User: A tyrosine, the only one at the site of interest, sits in a loop of my target, a bacterial DUF1697 domain-containing protein. The starting binder is a nanobody.

Target: MGGNCRGNPFTDEAKSDAAHLLVVFLKGAPDRKKVITLEKAIVGREHIHAKGRQLYIVYPDGIGRSRLTNSLIERKLETDGTARNWNTMLKVAALTA

Nanobody: DVQLVESGGGLVNPGGSLRLSCAASGRSISDYSMGWFRQAPGKEREFVVAIVGSFAIDDAVSLEGRFTISRDNAKNTVYLQINSLRPEDTAVYYCASVPPRDDGNFSSVSGYDYWGQGTLVTVSS

The two are predicted to dock like this:
Amino acid sequence: MGGNCRGNPFTDEAKSDAAHLLVVFLKGAPDRKKVITLEKAIVGREHIHAKGRQLYIVYPDGIGRSRLTNSLIERKLETDGTARNWNTMLKVAALTA
Amino acid sequence: DVQLVESGGGLVNPGGSLRLSCAASGRSISDYSMGWFRQAPGKEREFVVAIVGSFAIDDAVSLEGRFTISRDNAKNTVYLQINSLRPEDTAVYYCASVPPRDDGNFSSVSGYDYWGQGTLVTVSS
């Protein structure tokens, strides 16, 4: 098991729709108020979960059309991040197992 | 239909930098997901980095963050900035596109509808 995979609360999506599950590696851990503010700004069916400096995001309707954009995330969380999809995280886990 | 033409390849020294361009025509690519792939001699075409919606998504473990994608919608063009070039980066680099509704397989060759012809990057050893 790779270490970064253990923080993902979206286990059903990881198995069935991994391409629509992103992990954003944030430069800083956002406080709870900022995460709540981001959640309230979601207008679609997306779901987020913040754990430490990682933000897990499910895009049920696809990433490309979503209004839950990188710039919105960075503005509400007041930190930058690097996104990787879940399949990339599985590659990392396999290499480090 | 979208036509993609890569340019900017060439011979570079190790440690150098190079910016590849992917000019699109036929349709605006401003809402498309766009990817860069590469194919080294004797190897399969492999994923490098993509813009999917508002995200730049890469394989940072194997590429060590040396590859950056960007988009200039006014020029209908996508770029690949390659830094700290190494001999193992020698490959033909391909640009690809797919509409956002179909971008769920963006890290695979099969996930893209339109492809350029490629531009060769050779890093001297």
């Amino acid at each position: 098991m790779g270490g970064n995979c253990r923080g993902n609360p979206f286990t059903d999506e990881a198995k069935s729709d991994a391409a629509h599950l992103l992990v954003v590696f944030l430069k800083g851990a956002p406080d709870r108020k900022k995460v709540i503010t981001l959640e309230k700004a979601i207008v679609g069916r997306e779901h987020i979960h913040a754990k430490g400096r990682q933000l897990y995001i499910v895009y049920p309707d696809g990433i490309g059309r979503s209004r839950l954009t990188n710039s919105l995330i960075e503005r509400k969380l007041e930190t930058d991040g690097t996104a990787r999809n879940w399949n990339t995280m599985l590659k990392v886990a396999a290499l480090t197992a | 239909d979208v036509q993609l033409v890569e340019s900017g390849g060439g011979l570079v020294n190790p440690g150098g930098s190079l910016r590849l361009s992917c000019a699109a025509s036929g349709r605006s690519i401003s809402d498309y997901s766009m990817g860069w792939f590469r194919q080294a001699p004797g190897k399969e075409r492999e994923f490098v980095v993509a813009i999917v919606g508002s995200f730049a998504i890469d394989d940072a473990v194997s590429l060590e963050g040396r590859f950056t994608i960007s988009r200039d919608n006014a020029k209908n063009t996508v770029y690949l900035q390659i830094n700290s070039l190494r001999p193992e980066d020698t490959a033909v680099y391909y640009c690809a596109s797919v509409p956002p509704r179909d971008d769920g397989n963006f890290s695979s060759v099969s996930g893209y509808d339109y492809w350029g012809q490629g531009t060769l990057v050779t890093v001297s050893s």

How should I read the results?

Model: All structures and outcomes here are computed predictions, with no laboratory measurement behind them. Numbering runs sequentially along each chain, not by an antibody scheme. Mutations are always in the binder, and each variant is built on and compared with the best design so far.

User: What does G53->L do in CDR2?

Model: It is expected to be a weaker binder, so the starting design stays. Neither has a reliably predicted placement on the target, so contacts cannot explain the difference.

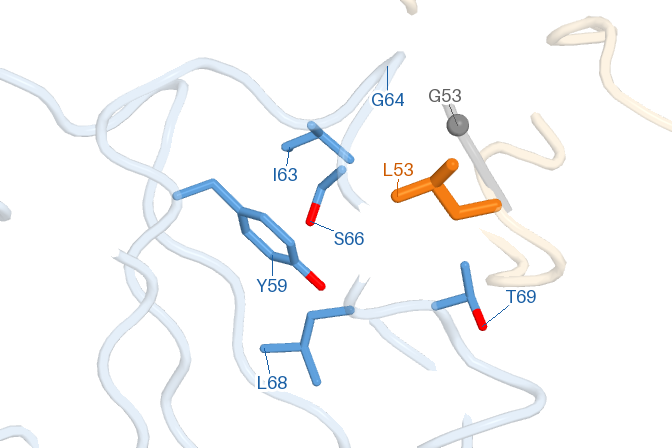
G53->L near target I63, G64 and T69, with the old side chain gray, the new one orange and target residues blue. Dashes in these pictures mark polar contacts in a single prediction; the text goes by what most predictions agree on, which may be fewer bonds.

User: And P100->L/R101->E/F106->Q in CDR3?

Model: This variant is expected to be a stronger binder and becomes the best design so far. A definite pose emerges: L100 rests against the target's loop residues G64 and R65, E101 forms a salt bridge with R65, and Q106 grazes A19, I63 and N85. Placing an acid opposite an arginine plausibly helps, but the mutations are not tested separately.

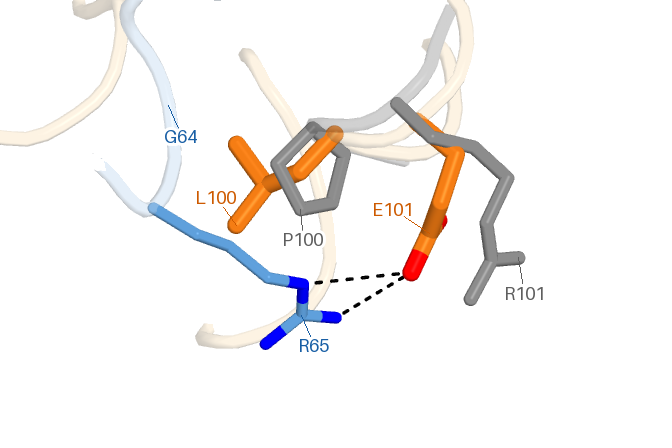
P100->L and R101->E beside target G64 and R65.

User: What about G53->K/F55->M?

Model: Expect a much weaker binder. Binder G53 lay close to target I63 and G64, while F55 nestled among L22, Y59, I63, T69, N70, I73 and A83, a largely hydrophobic pocket. Now no dependable pose remains. Lysine may crowd the loop, or methionine may fill the pocket less well than a flat ring.

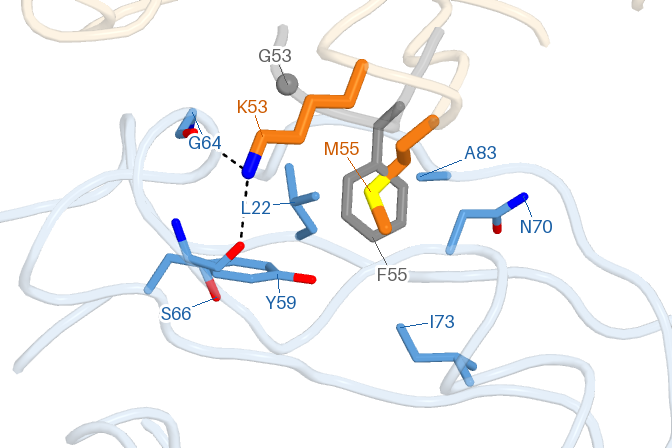
F55->M and G53->K with target L22, Y59, G64 and I73.

User: How does A56->V/D58->P fare?

Model: The pair is expected to make a stronger binder, and both are carried forward. V56 only brushes target A83, as alanine did. D58 merely skimmed A83, R84 and T88, whereas P58 packs against R84 and hydrogen-bonds to T88 through its backbone. Binder L63, E101 and D103 also gain packing. Proline may steady CDR2, though valine could contribute too.

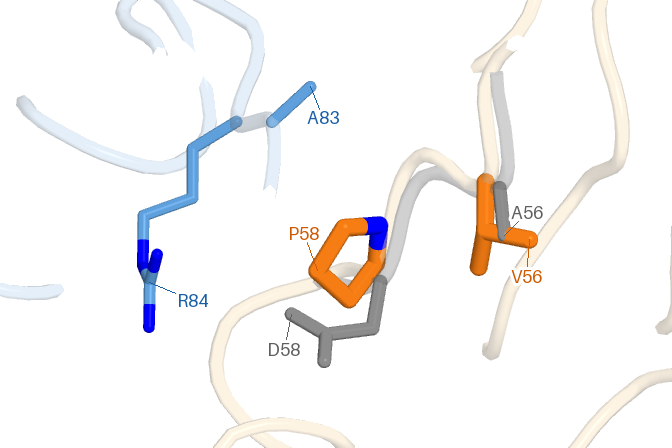
D58->P and A56->V beside target A83 and R84.

User: What happens with F55->G/D103->Q?

Model: A far weaker binder is expected, with no trustworthy pose. Glycine removes the ring from the pocket. Glutamine replaces an aspartate that lay against target I63 and hydrogen-bonded to the backbone of I63 and G64. Either loss could be responsible.

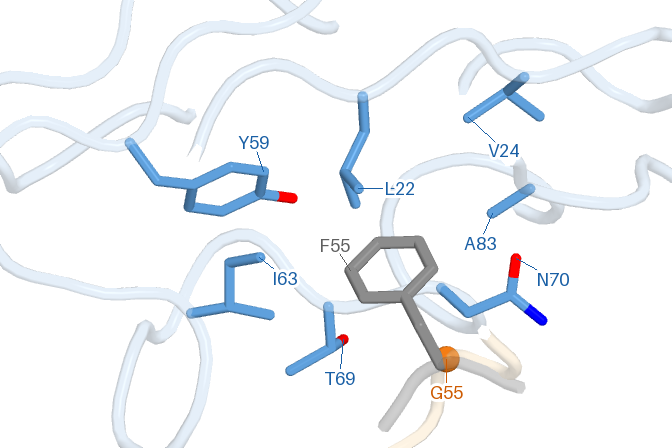
F55->G laid onto the earlier design's pose, near target L22, V24, Y59 and I63.

User: And D103->I alone?

Model: It too is expected to be a much weaker binder. The prediction no longer settles on a placement. Isoleucine could pack against target I63, but its side chain cannot hydrogen-bond to the loop's backbone, which suggests those polar contacts matter.

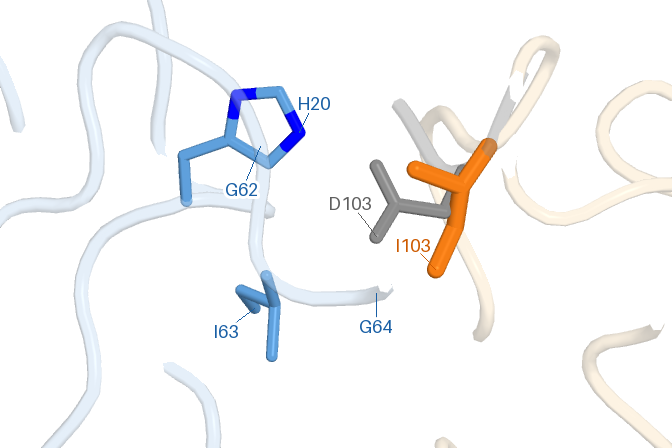
D103->I laid onto the earlier design's pose, beside target H20, G62, I63 and G64.

User: What about F55->Q by itself?

Model: The prediction is a far weaker binder. The pose becomes uncertain with only this position changed. A polar amide is probably a poor substitute for an aromatic ring among the target's L22, Y59, I63 and I73.

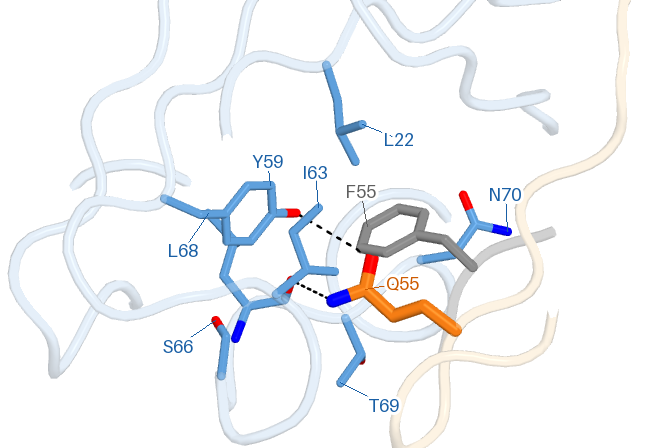
F55->Q with target L22, Y59, I63 and N70.

User: How about G53->W/V56->F?

Model: This one is expected to be a much weaker binder. Both residues made only glancing contact, G53 with target I63 and G64, and V56 with A83. With large rings there, no convincing pose is found. Light contact need not mean spare room, although the two effects cannot be separated.

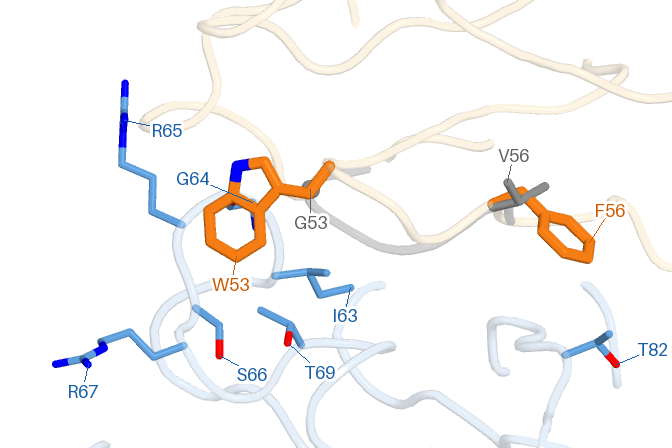
G53->W and V56->F laid onto the earlier design's pose, near target I63, G64, R65 and T82.

User: What comes of D31->Y/S54->T/P58->N?

Model: A weaker binder is expected. In CDR1, Y31 loses aspartate's light touch on target R65. T54 keeps serine's packing on T69 and its hydrogen bond to the N70 backbone. N58 trades proline's contacts with R84 and T88 for a backbone-to-backbone bond with A83. Binder E64 gains a salt bridge to R84, but E101 loses its bridge to R65, which may be part of the cost.

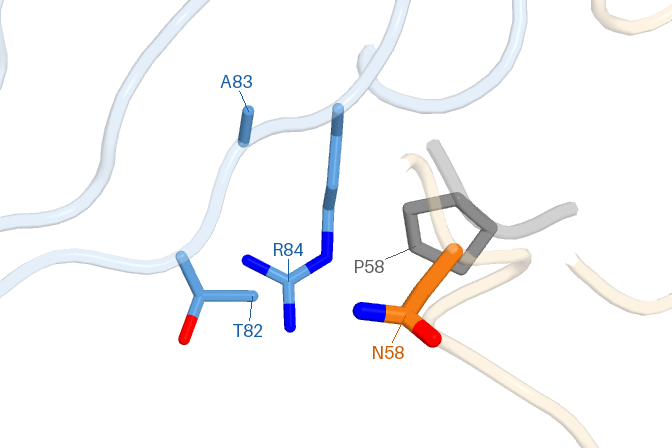
P58->N beside target T82, A83 and R84.

User: And Y112->W, late in CDR3?

Model: It is expected to be a much stronger binder, making it the best design so far. Neither tyrosine nor tryptophan touches the target consistently. Elsewhere, binder A60 now packs on target K91, the D103 backbone bonds to H20, and N105 bonds to N87. The larger ring may support the shape of CDR3, but its own contacts offer no explanation.

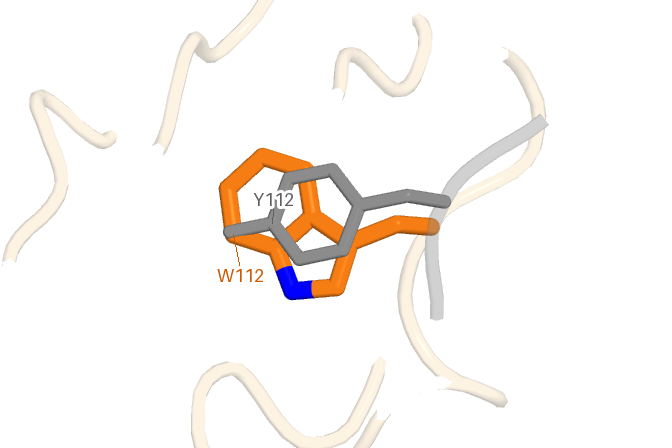
Y112->W, with no target residue close enough to be drawn.

User: What does S33->N do in CDR1?

Model: It gives what is expected to be a weaker binder. Serine had no lasting target contact, and asparagine just reaches G64. Meanwhile, binder D31 loses a salt bridge to R65, N105 loses its bond to N87, and D103 bonds to H20 but no longer through its backbone. The extra bulk may nudge neighboring loops.

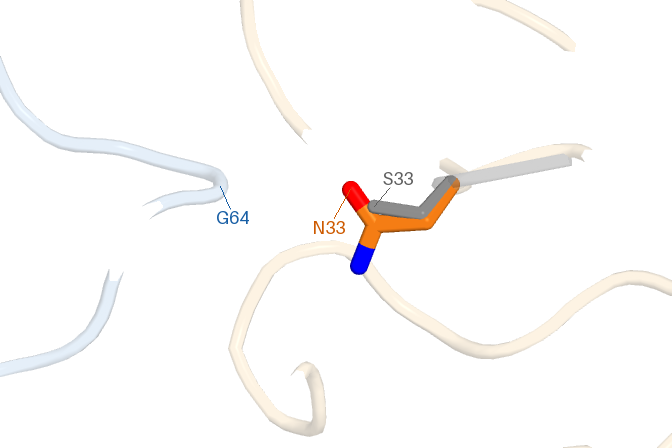
S33->N near target G64.

User: And S54->D?

Model: It is expected to be about as strong a binder, so serine stays. Aspartate preserves the contacts with target T69 and the N70 backbone, adding packing on N70 and hydrogen bonds to S71. The added bonds may only repay the cost of stripping water from a charge.

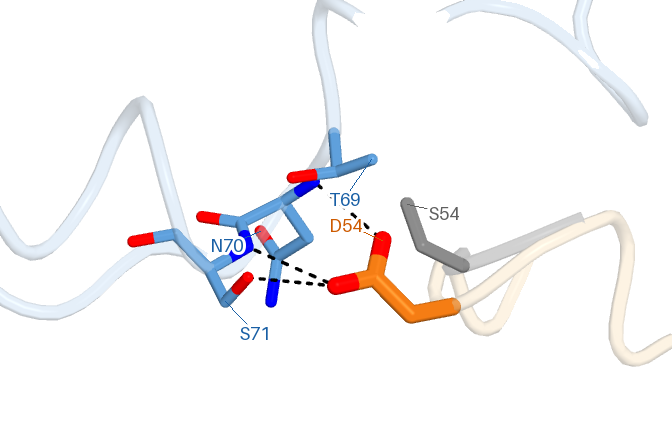
S54->D beside target T69, N70 and S71.

User: How does D59->T/G104->S/N105->D turn out?

Model: Expect a far weaker binder. Binder D59 packed against target K91 and formed a salt bridge with it, whereas T59 only skims T88. S104 grazes A19, as glycine did, and D105 touches N87 without asparagine's hydrogen bond. Binder S107 picks up a bond to K91, yet the lost charge pair remains a likely contributor.

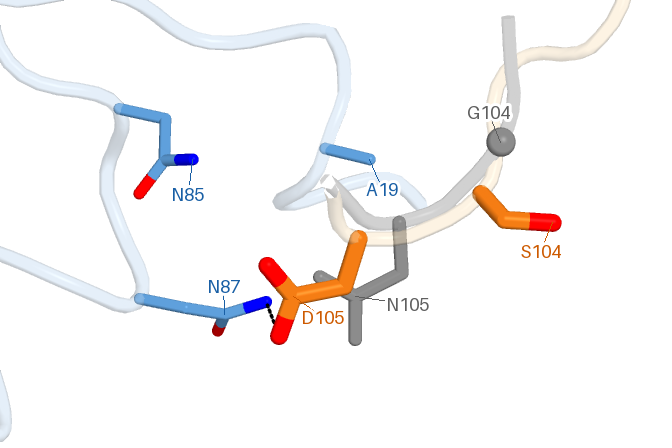
N105->D and G104->S near target A19, N85 and N87.

User: What about G53->R/F55->N/S107->N?

Model: This combination is expected to be a much weaker binder. Its placement is unresolved. It puts bulk at 53, removes the ring at 55 and replaces S107, which bonded to target N85 and packed on N87. The change at 55 might suffice, judging from F55->Q.

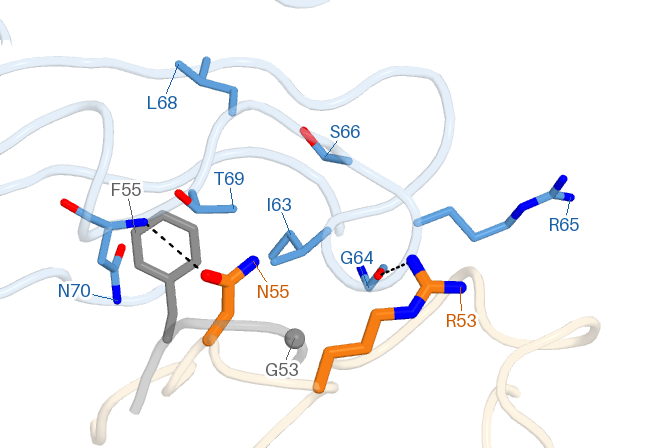
F55->N and G53->R near target I63, G64, R65 and N70.

User: And P58->D/E101->R/Q106->F?

Model: Restoring these starting residues is expected to yield a far weaker binder. D58 gains a salt bridge to target R84 but gives up the backbone bond to T88. R101 still lies against R65, now with like charges in place of a salt bridge. F106 packs on I63, losing glutamine's bonds to N85 and the A19 backbone. The new contacts apparently fail to offset the losses.

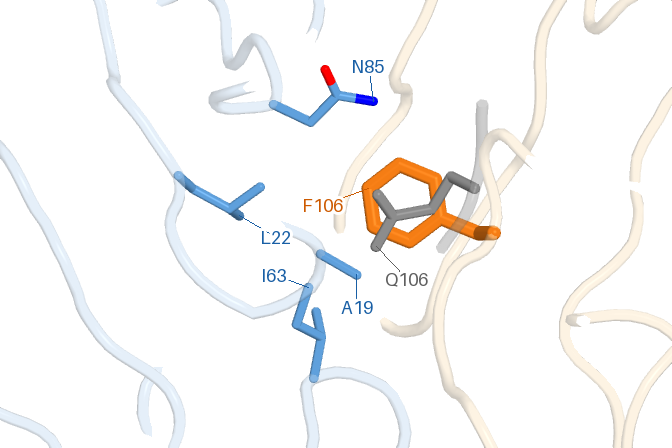
Q106->F among target A19, L22, I63 and N85.

User: What does D59->T do alone?

Model: A much weaker binder is again expected. Threonine only brushes target T88, the salt bridge to K91 disappears, and binder A60 shifts from K91 to V92. This mutation is thus enough for a large predicted loss, probably because the helix's lysine favors an acidic partner.

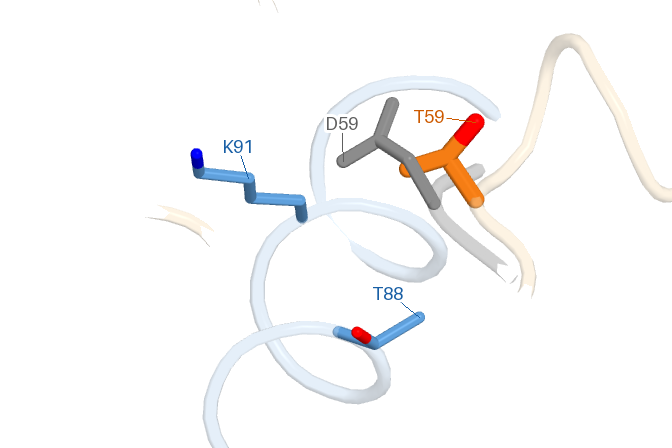
D59->T beside target T88 and K91.

User: And G104->F?

Model: It is expected to be a far weaker binder. Phenylalanine grazes target A19 just as glycine did, while neighboring D103 loses its backbone bond to H20 and its packing on G62 and I63. Glycine may permit the backbone shape that positions D103.

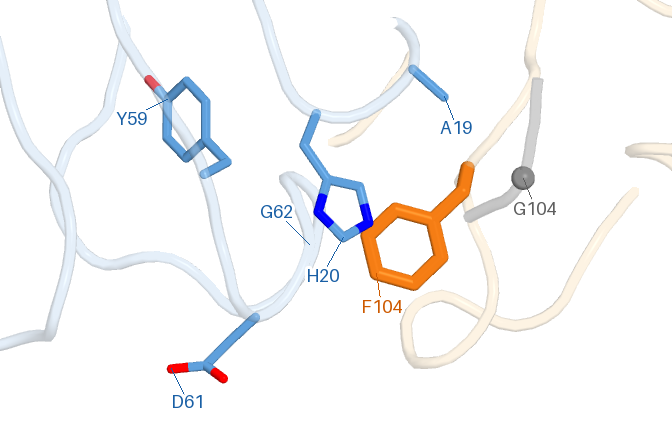
G104->F near target A19, H20, Y59 and G62.

User: Which design is best overall, and what does this target want?

Model: The best carries A56->V/D58->P/P100->L/R101->E/F106->Q/Y112->W. It has a confidently modelled interface and is expected to be a much stronger binder than the start.

Final sequence: DVQLVESGGGLVNPGGSLRLSCAASGRSISDYSMGWFRQAPGKEREFVVAIVGSFVIPDAVSLEGRFTISRDNAKNTVYLQINSLRPEDTAVYYCASVPLEDDGNQSSVSGWDYWGQGTLVTVSS

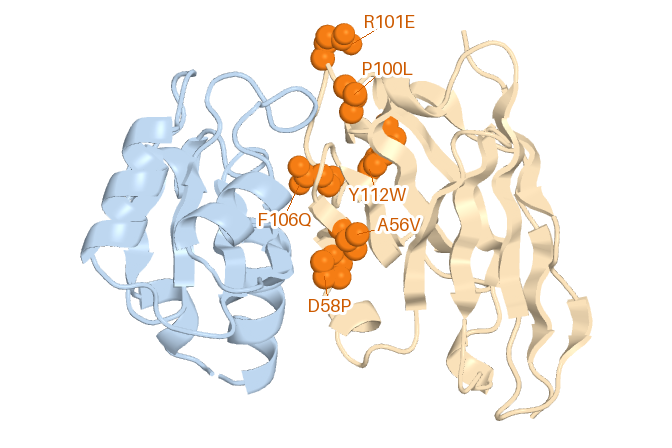
The final complex, with the target pale blue, the binder pale orange and side chains that differ from the start as orange spheres.

The predictions favor an aromatic ring at binder position 55, in the pocket around target L22, Y59, I63 and I73, flanked by hydrophobic V52 and I57. They favor acids at 59, facing K91, and at 103, against the backbone of I63 and G64. Acidic D31 and E101 pair with R65, while polar N105, Q106 and S107 bond to N85 and N87. L100, E101 and Q106 are supported only as a group, as are V56 and P58. Tryptophan is favored at 112, apparently indirectly, and 54 accepts serine or aspartate.

The predictions argue against losing the ring at 55 or the acids at 59 and 103, against bulk at 33, 53 and 104, and, less certainly, against a positive charge facing R65.